A binder for this cupin from Burkholderiales has to cover a chemically mixed site, where nonpolar side chains on β-strands lie close to acidic and basic groups and to loops with exposed backbone. The problem is to bury the nonpolar surface without stripping water from polar groups that then find no partner. All structures here are models, and every effect on binding is a prediction drawn from them rather than a measurement.

Target sequence: MALDHLLPGQTQALVPEGPLPTEFESRALFKGEDLEVMLLLMPEGRRMLDHRVDGEITMQCIKGCVDVISHALGEPDPRPKARLTEGELMYLQRGEPHQLLAVVGSVVLLTIALRKN

Starting minibinder, 78 residues: DEEVIDLILFFLDFAAPDDPEAAEIYHAIKRMSPEEREEMAELYKKYGKGVFGADNSEKALLRAIKEAFKEFRKRNGQ

The two are predicted to dock like this:
């Protein structure tokens, strides 16, 4: 892993040139003082297993389509499965468990609000 | 087990800018054989499930990853 830091004012393409991803890949685009932005490349059928982060999250589908199952804290049942398609964004509150399934090869942009220790 | 490793690498990369140990583990996992990755995933499941119950926060996951890697190294003579 080489940390490819985006410098302030720098731009970067989110969708790789060429074919859709054949292997799952995740990488941080940058980590600033208040937020970290991650890029997910998810092959068709690949899951990101259930987890949660101590920070607010947005998930934006840049390419493809992913299904998201998420859970509001304190509720007995998860939310209905949500299909996130190109150009759509989902917001999750701090600490809400979630998992993703790539319905087709997908590129997902995650923006995560950092909690200071 | 591929999906477990995907999750592990995600959180190691998430932590790496501020956590040199996480960065080291990330690189170590990238060098692992498929068999070694399967062992690592099994160890992660052991430390993640038995200790944390419903706590699957990134901090709990990182602790489980670090404990799993410590045990992995011990078993493999490192």
């Amino acid at each position: 892993m080489a940390l490819d830091h985006l410098l302030p004012g720098q731009t970067q393409a989110l969708v790789p040139e060429g074919p859709l991803p054949t292997e799952f890949e995740s990488r941080a685009l940058f980590k600033g003082e208040d937020l970290e932005v991650m890029l997910l490349l998810m092959p068709e059928g690949r899951r990101m297993l259930d987890h949660r982060v101590d920070g607010e999250i947005t998930m934006q589908c840049i390419k493809g389509c992913v299904d998201v199952i998420s859970h509001a804290l304190g509720e007995p049942d998860p939310r209905p499965k949500a299909r996130l398609t190109e150009g759509e964004l989902m917001y999750l509150q701090r600490g809400e468990p979630h998992q993703l399934l790539a319905v087709v090869g997908s590129v997902v942009l995650l923006t995560i609000a950092l909690r200071k220790n | 087990d591929e999906e477990v490793i995907d999750l592990i690498l995600f959180f190691l990369d998430f932590a790496a800018p501020d956590d040199p140990e996480a960065a080291e583990i990330y690189h170590a996992i990238k060098r692992m054989s498929p068999e070694e990755r399967e062992e690592m995933a099994e160890l992660y499941k052991k430390y993640g499930k038995g200790v944390f119950g419903a706590d699957n926060s990134e901090k709990a996951l990182l602790r489980a990853i670090k404990e799993a890697f410590k045990e992995f190294r011990k078993r493999n003579g490192q």

In the starting model, the binder's first helix lays Leu7, Phe10, Phe11 and Phe14 against the target, while its Glu2, Glu3 and Asp6 pair with target Arg46 and Arg47. Binder residues 55 to 58, leading into the fourth helix, meet the target loop from Asp50 to Asp54. Each variant makes one replacement in the running best, initially this starting design, and is compared with it.

F14R, in the first helix, improves predicted binding and is carried forward. Binder Phe14 lies against target Glu36, Met38, Ile112 and Leu114. Arg14 keeps all of these except Leu114, reaches target Val53, forms a salt bridge with Glu36 and makes a hydrogen bond from its backbone to target Lys31. Arginine probably suits this spot because its aliphatic stem covers nonpolar surface while its tip pairs with the carboxylate. The gain comes even though binder Asn56 and Glu58 lose backbone hydrogen bonds to target Arg52.

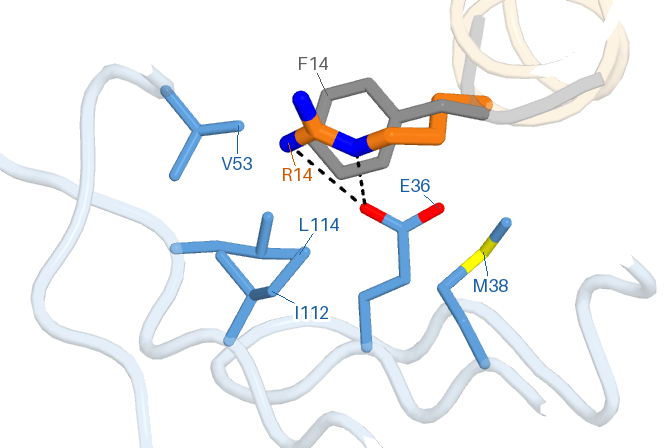
F14R, with the old side chain in gray, the new one in orange, and target Glu36, Met38, Val53, Ile112 and Leu114 in blue. Each close-up shows one of several predicted models, with close polar atoms joined by dashes; only those that persist from model to model count as bonds in the text.

With D18E, in the loop after the first helix, predicted binding is unchanged. Binder Asp18 forms a salt bridge with target Lys31, and the longer Glu18 preserves it while also resting against the lysine. The shorter acid apparently has enough reach, and the running best keeps Asp18.

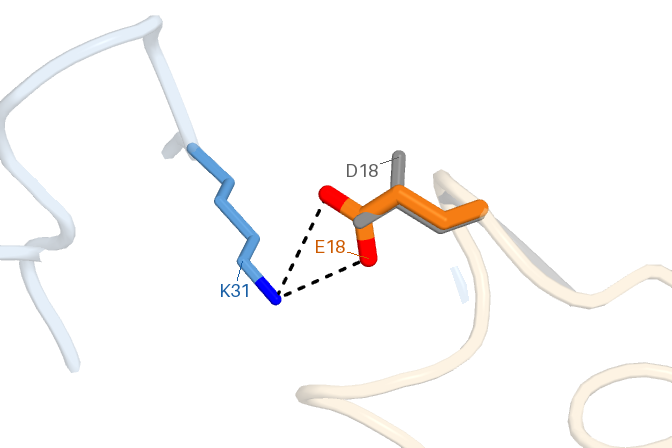
D18E beside target Lys31.

D13P, in the first helix, ranks far lower and is not retained. Binder Asp13 hydrogen-bonds to the backbone of target Ala2 and Ala28, whereas Pro13 has no persistent partner. The hydrogen bond from binder Glu3 to target Arg47 and the salt bridge from binder Asp18 to target Lys31 also disappear. Proline lacks the amide hydrogen that a helix uses for internal bonding, so these losses on both sides of the replacement suggest a disturbance in how the whole helix sits.

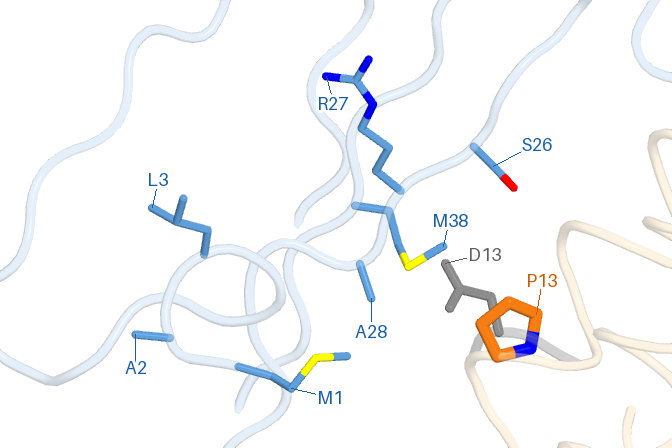
D13P among target residues including Ala2, Ser26, Arg27, Ala28 and Met38.

S57Y, at the start of the fourth helix, outperforms the running best in silico and joins F14R. Binder Ser57 only grazes target Arg52, but Tyr57 lies against both His51 and Arg52. A broad aromatic ring is a plausible match for the flat imidazole and guanidinium groups. Binder Phe52 also settles against target Asp50 and His51, with a hydrogen bond from its backbone to Arg52, so the benefit may include a better fit of the neighboring binder loop. In exchange, binder Phe11 and Arg14 leave target Val53, and binder Glu3 loses its hydrogen bond to target Arg47.

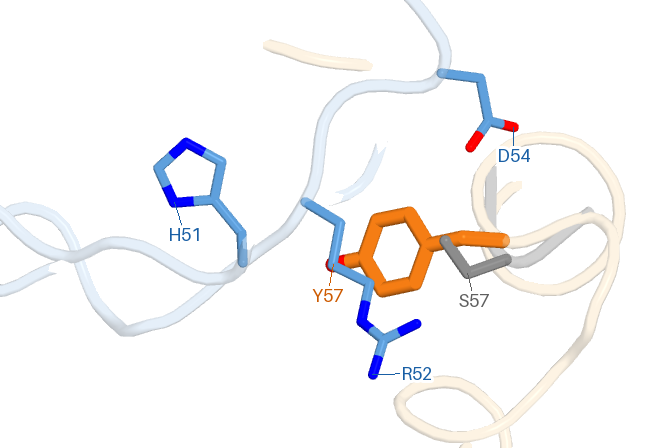
S57Y with target His51, Arg52 and Asp54.

Predicted binding is reduced by E58Y, one residue further along the fourth helix. Binder Glu58 sits near the like charge of target Asp54, yet it hydrogen-bonds with that residue both through its own backbone and to the target's backbone. Tyr58 still touches Asp54 but makes neither bond, and binder Pro17 loses contact with target Lys31. The hydrogen bonds seem to be worth more than relief of the repulsion, and Glu58 stays.

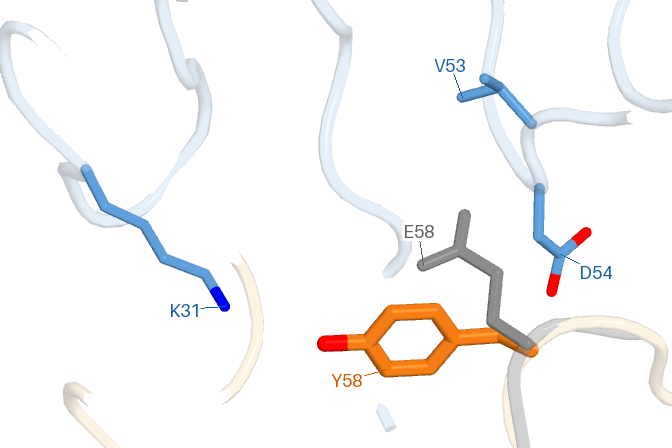
E58Y with target Lys31, Val53 and Asp54.

F52L, in the loop before the fourth helix, is predicted to be harmless but brings no gain. Binder Phe52 contacts target Asp50, His51 and Pro97. Leu52 trades Pro97 for target Arg52 and preserves the hydrogen bond from its backbone to that arginine. An aromatic ring therefore appears unnecessary here, although the running best retains Phe52.

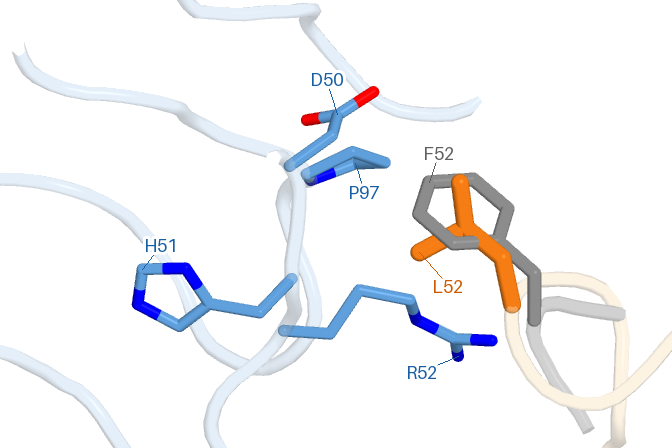
F52L with target Asp50, His51, Arg52 and Pro97.

R14K ranks about level with the running best, so Arg14 remains. Binder Lys14 reproduces the arginine's salt bridge to target Glu36, its contacts with Met38 and Ile112, and its backbone hydrogen bond to Lys31. The useful feature seems to be what the two residues share, a positive charge at the end of a long aliphatic chain.

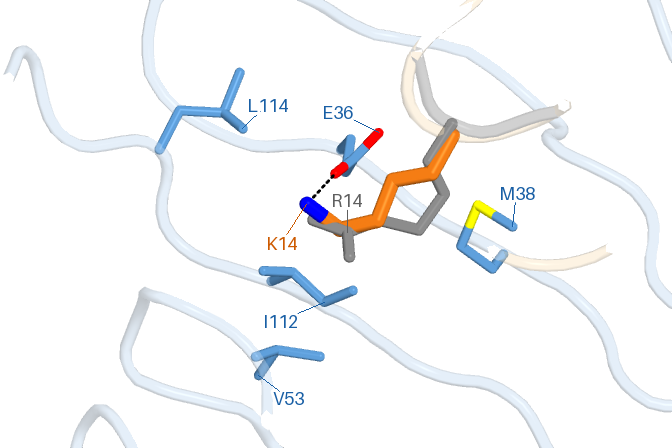
R14K with target Glu36, Met38, Val53, Ile112 and Leu114.

In the second helix, H27W leaves predicted binding unchanged and is not adopted. Binder His27 has no lasting contact with the target, while the larger Trp27 reaches target Met1 and Ala2. Chain ends are often mobile, which may be why covering this one brings no evident benefit.

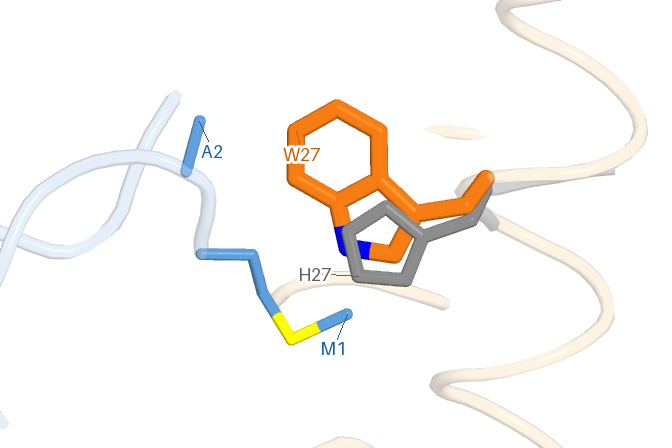
H27W near target Met1 and Ala2.

H27N, at the same position, is also neutral in silico. Neither binder His27 nor Asn27 engages the target consistently. Since a small amide and a bulky indole fare alike, this position probably contributes little to the interface, and His27 is kept.

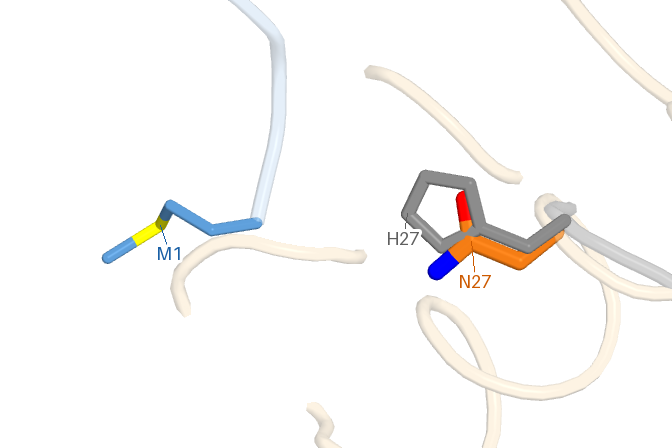
H27N near target Met1.

F52S neither raises nor appreciably lowers the ranking, and Phe52 stays in the binder. Ser52 gives up the ring's contacts with target Asp50, His51 and Pro97, but its backbone still hydrogen-bonds to target Arg52. Elsewhere, binder Phe11 and Glu58 gain contact with target Val53, and binder Glu3 gains a salt bridge to target Arg47. Either these adjustments offset the loss, or the side chain at this position matters little.

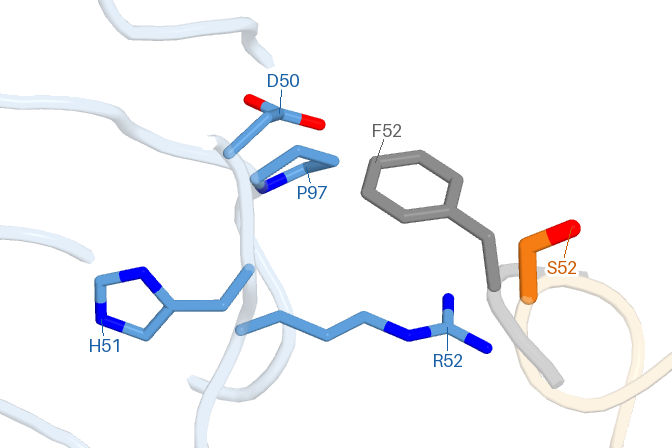
F52S beside target Asp50, His51, Arg52 and Pro97.

K30S, in the second helix, has no clear effect on predicted binding and is not carried forward. Binder Lys30 merely brushes target Met1, and Ser30 finds no regular partner. Binder Glu3 again picks up a salt bridge to target Arg47. As at binder position 27, the surface facing the target's amino terminus appears peripheral.

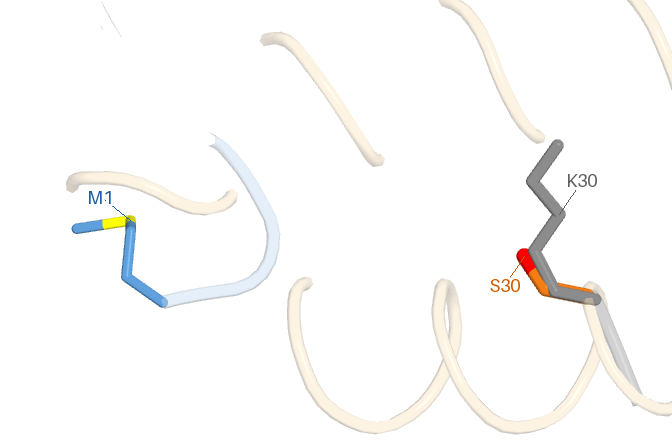
K30S near target Met1.

D13L is predicted to be helpful and enters the running best alongside F14R and S57Y. In the preceding running best, binder Asp13 touches target Ala2 and hydrogen-bonds to the backbone of Ala28. Leu13 gives up those interactions and nestles against target Ser26, Arg27, Ala28 and Met38. Leucine favors helices and is much easier to remove from water than a carboxylate, so nonpolar contact with these strands probably outweighs the lost hydrogen bond.

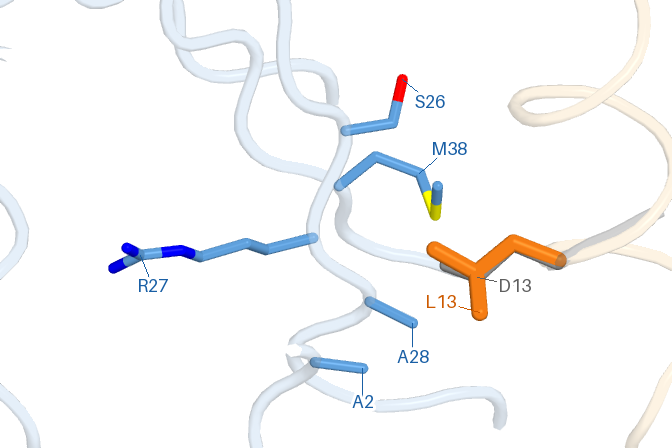
D13L with target Ala2, Ser26, Arg27, Ala28 and Met38.

F52L, now made in the presence of Leu13, again leaves predicted binding unchanged. Binder Leu52 matches the phenylalanine's contacts with target Asp50, His51 and Arg52, including the backbone hydrogen bond, and loses only target Pro97. Contact with that proline thus looks dispensable in both backgrounds. The running best still carries Phe52.

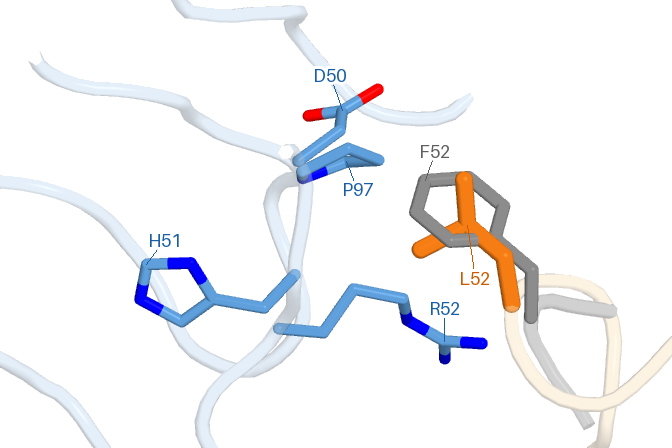
F52L shown against target Asp50, His51, Arg52 and Pro97.

R14N underperforms in silico and is set aside. Binder Asn14 retains contact with target Met38 and the backbone hydrogen bond to Lys31, but loses the arginine's salt bridge and its packing against target Glu36 and Ile112. Binder Ala54 also loses a backbone hydrogen bond to target Arg52. Polarity alone appears insufficient at position 14, as a short neutral amide supplies neither the reach nor the charge.

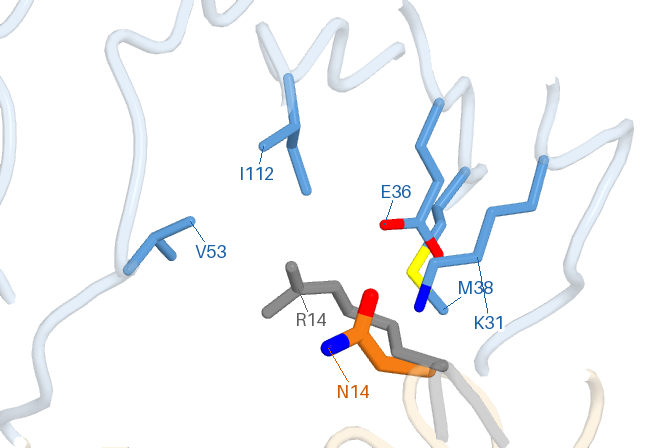
R14N with target Lys31, Glu36, Met38, Val53 and Ile112.

L13G reduces predicted binding, so Leu13 is retained. With no side chain, binder Gly13 abandons the leucine's contacts with target Ser26, Arg27, Ala28 and Met38, and binder Pro17 parts from target His5. This supports the inference that leucine helps by filling space against the strands, although glycine's low helix propensity may also contribute.

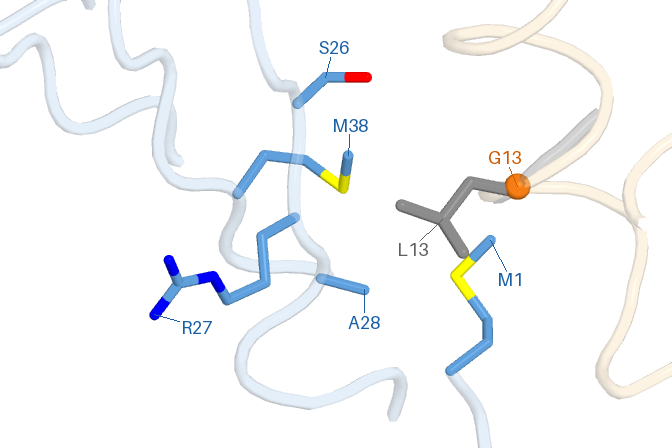
L13G with target Met1, Ser26, Arg27, Ala28 and Met38.

R14G is predicted to be harmful and is not adopted. Binder Gly14 keeps the backbone hydrogen bond to target Lys31 but none of the arginine's interactions with target Glu36, Met38 and Ile112. The bond between binder Ala54 and target Arg52 is lost as well. As with asparagine, the surviving backbone bond seems unable to make up for the missing long, charged side chain.

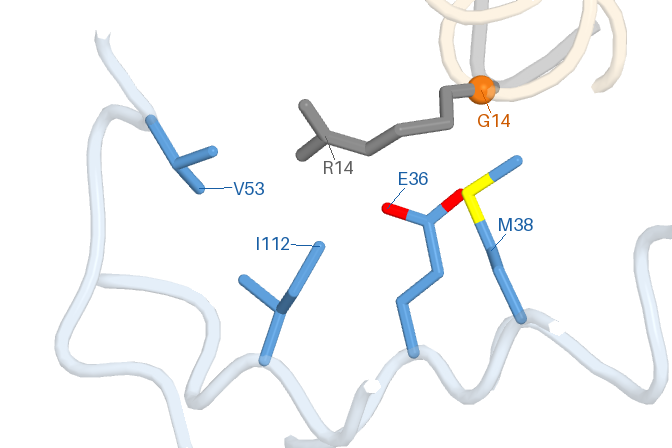
R14G with target Glu36, Met38, Val53 and Ile112.

A54D, in the loop before the fourth helix, ranks about the same, and the binder keeps Ala54. The alanine's backbone hydrogen-bonds to target Arg52, whereas the new aspartate makes only glancing contact and forms no salt bridge despite its opposite charge. The contacts do not explain why losing the bond carries no apparent cost.

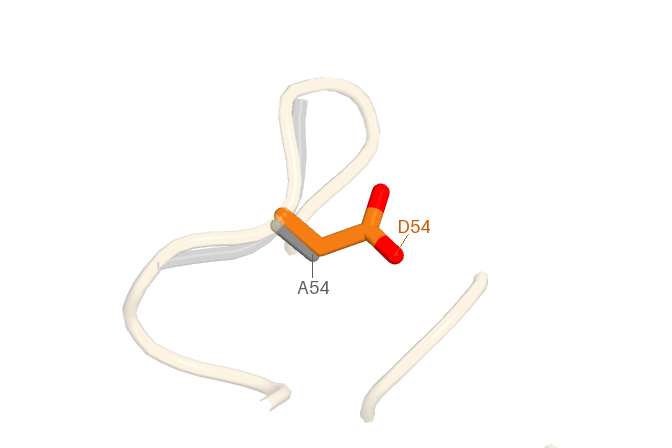
A54D, with no target residue near enough to be drawn.

The best design overall combines D13L, F14R and S57Y. It ranks far higher than the starting design, and its interface is predicted with confidence.

Final sequence: DEEVIDLILFFLLRAAPDDPEAAEIYHAIKRMSPEEREEMAELYKKYGKGVFGADNYEKALLRAIKEAFKEFRKRNGQ

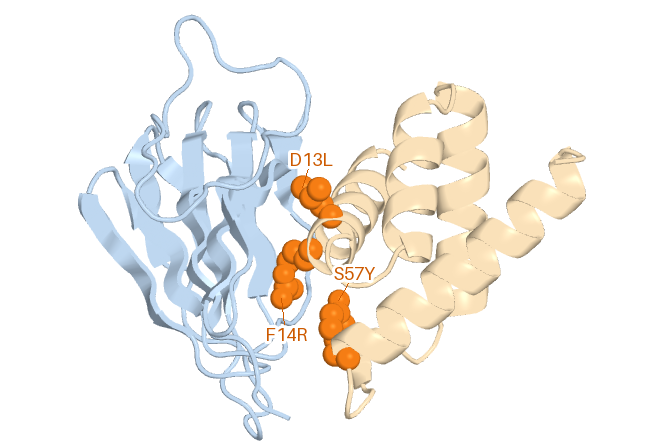
The final complex, with the target in pale blue, the binder in pale orange, and the side chains introduced by D13L, F14R and S57Y as orange spheres.

For this target, the predictions favor a helix with a nonpolar face on the strands and complementary charges around it. Binder Phe10 covers target Met38, Leu40, Met48 and Leu110, and binder Leu7 and Phe11 meet target His51. Acids at binder positions 2, 3 and 6 pair with target Arg46 and Arg47. None of these positions is varied, so their roles rest on modeled contacts alone. The variants favor a nonpolar, helix-forming residue such as leucine at binder position 13, and a long cationic residue, arginine or lysine, at position 14 to cross target Met38 and Ile112 and pair with Glu36. Either acid serves at binder position 18, opposite target Lys31.

At the target loop from Asp50 to Asp54, the predictions favor tyrosine over serine at binder position 57 and a hydrogen-bonding glutamate at position 58. Binder positions 27, 30, 52 and 54 tolerate the replacements tried without benefiting from them. The choices to avoid, on these predictions, are tyrosine at position 58, short or uncharged residues at position 14, and aspartate, glycine or especially proline at position 13.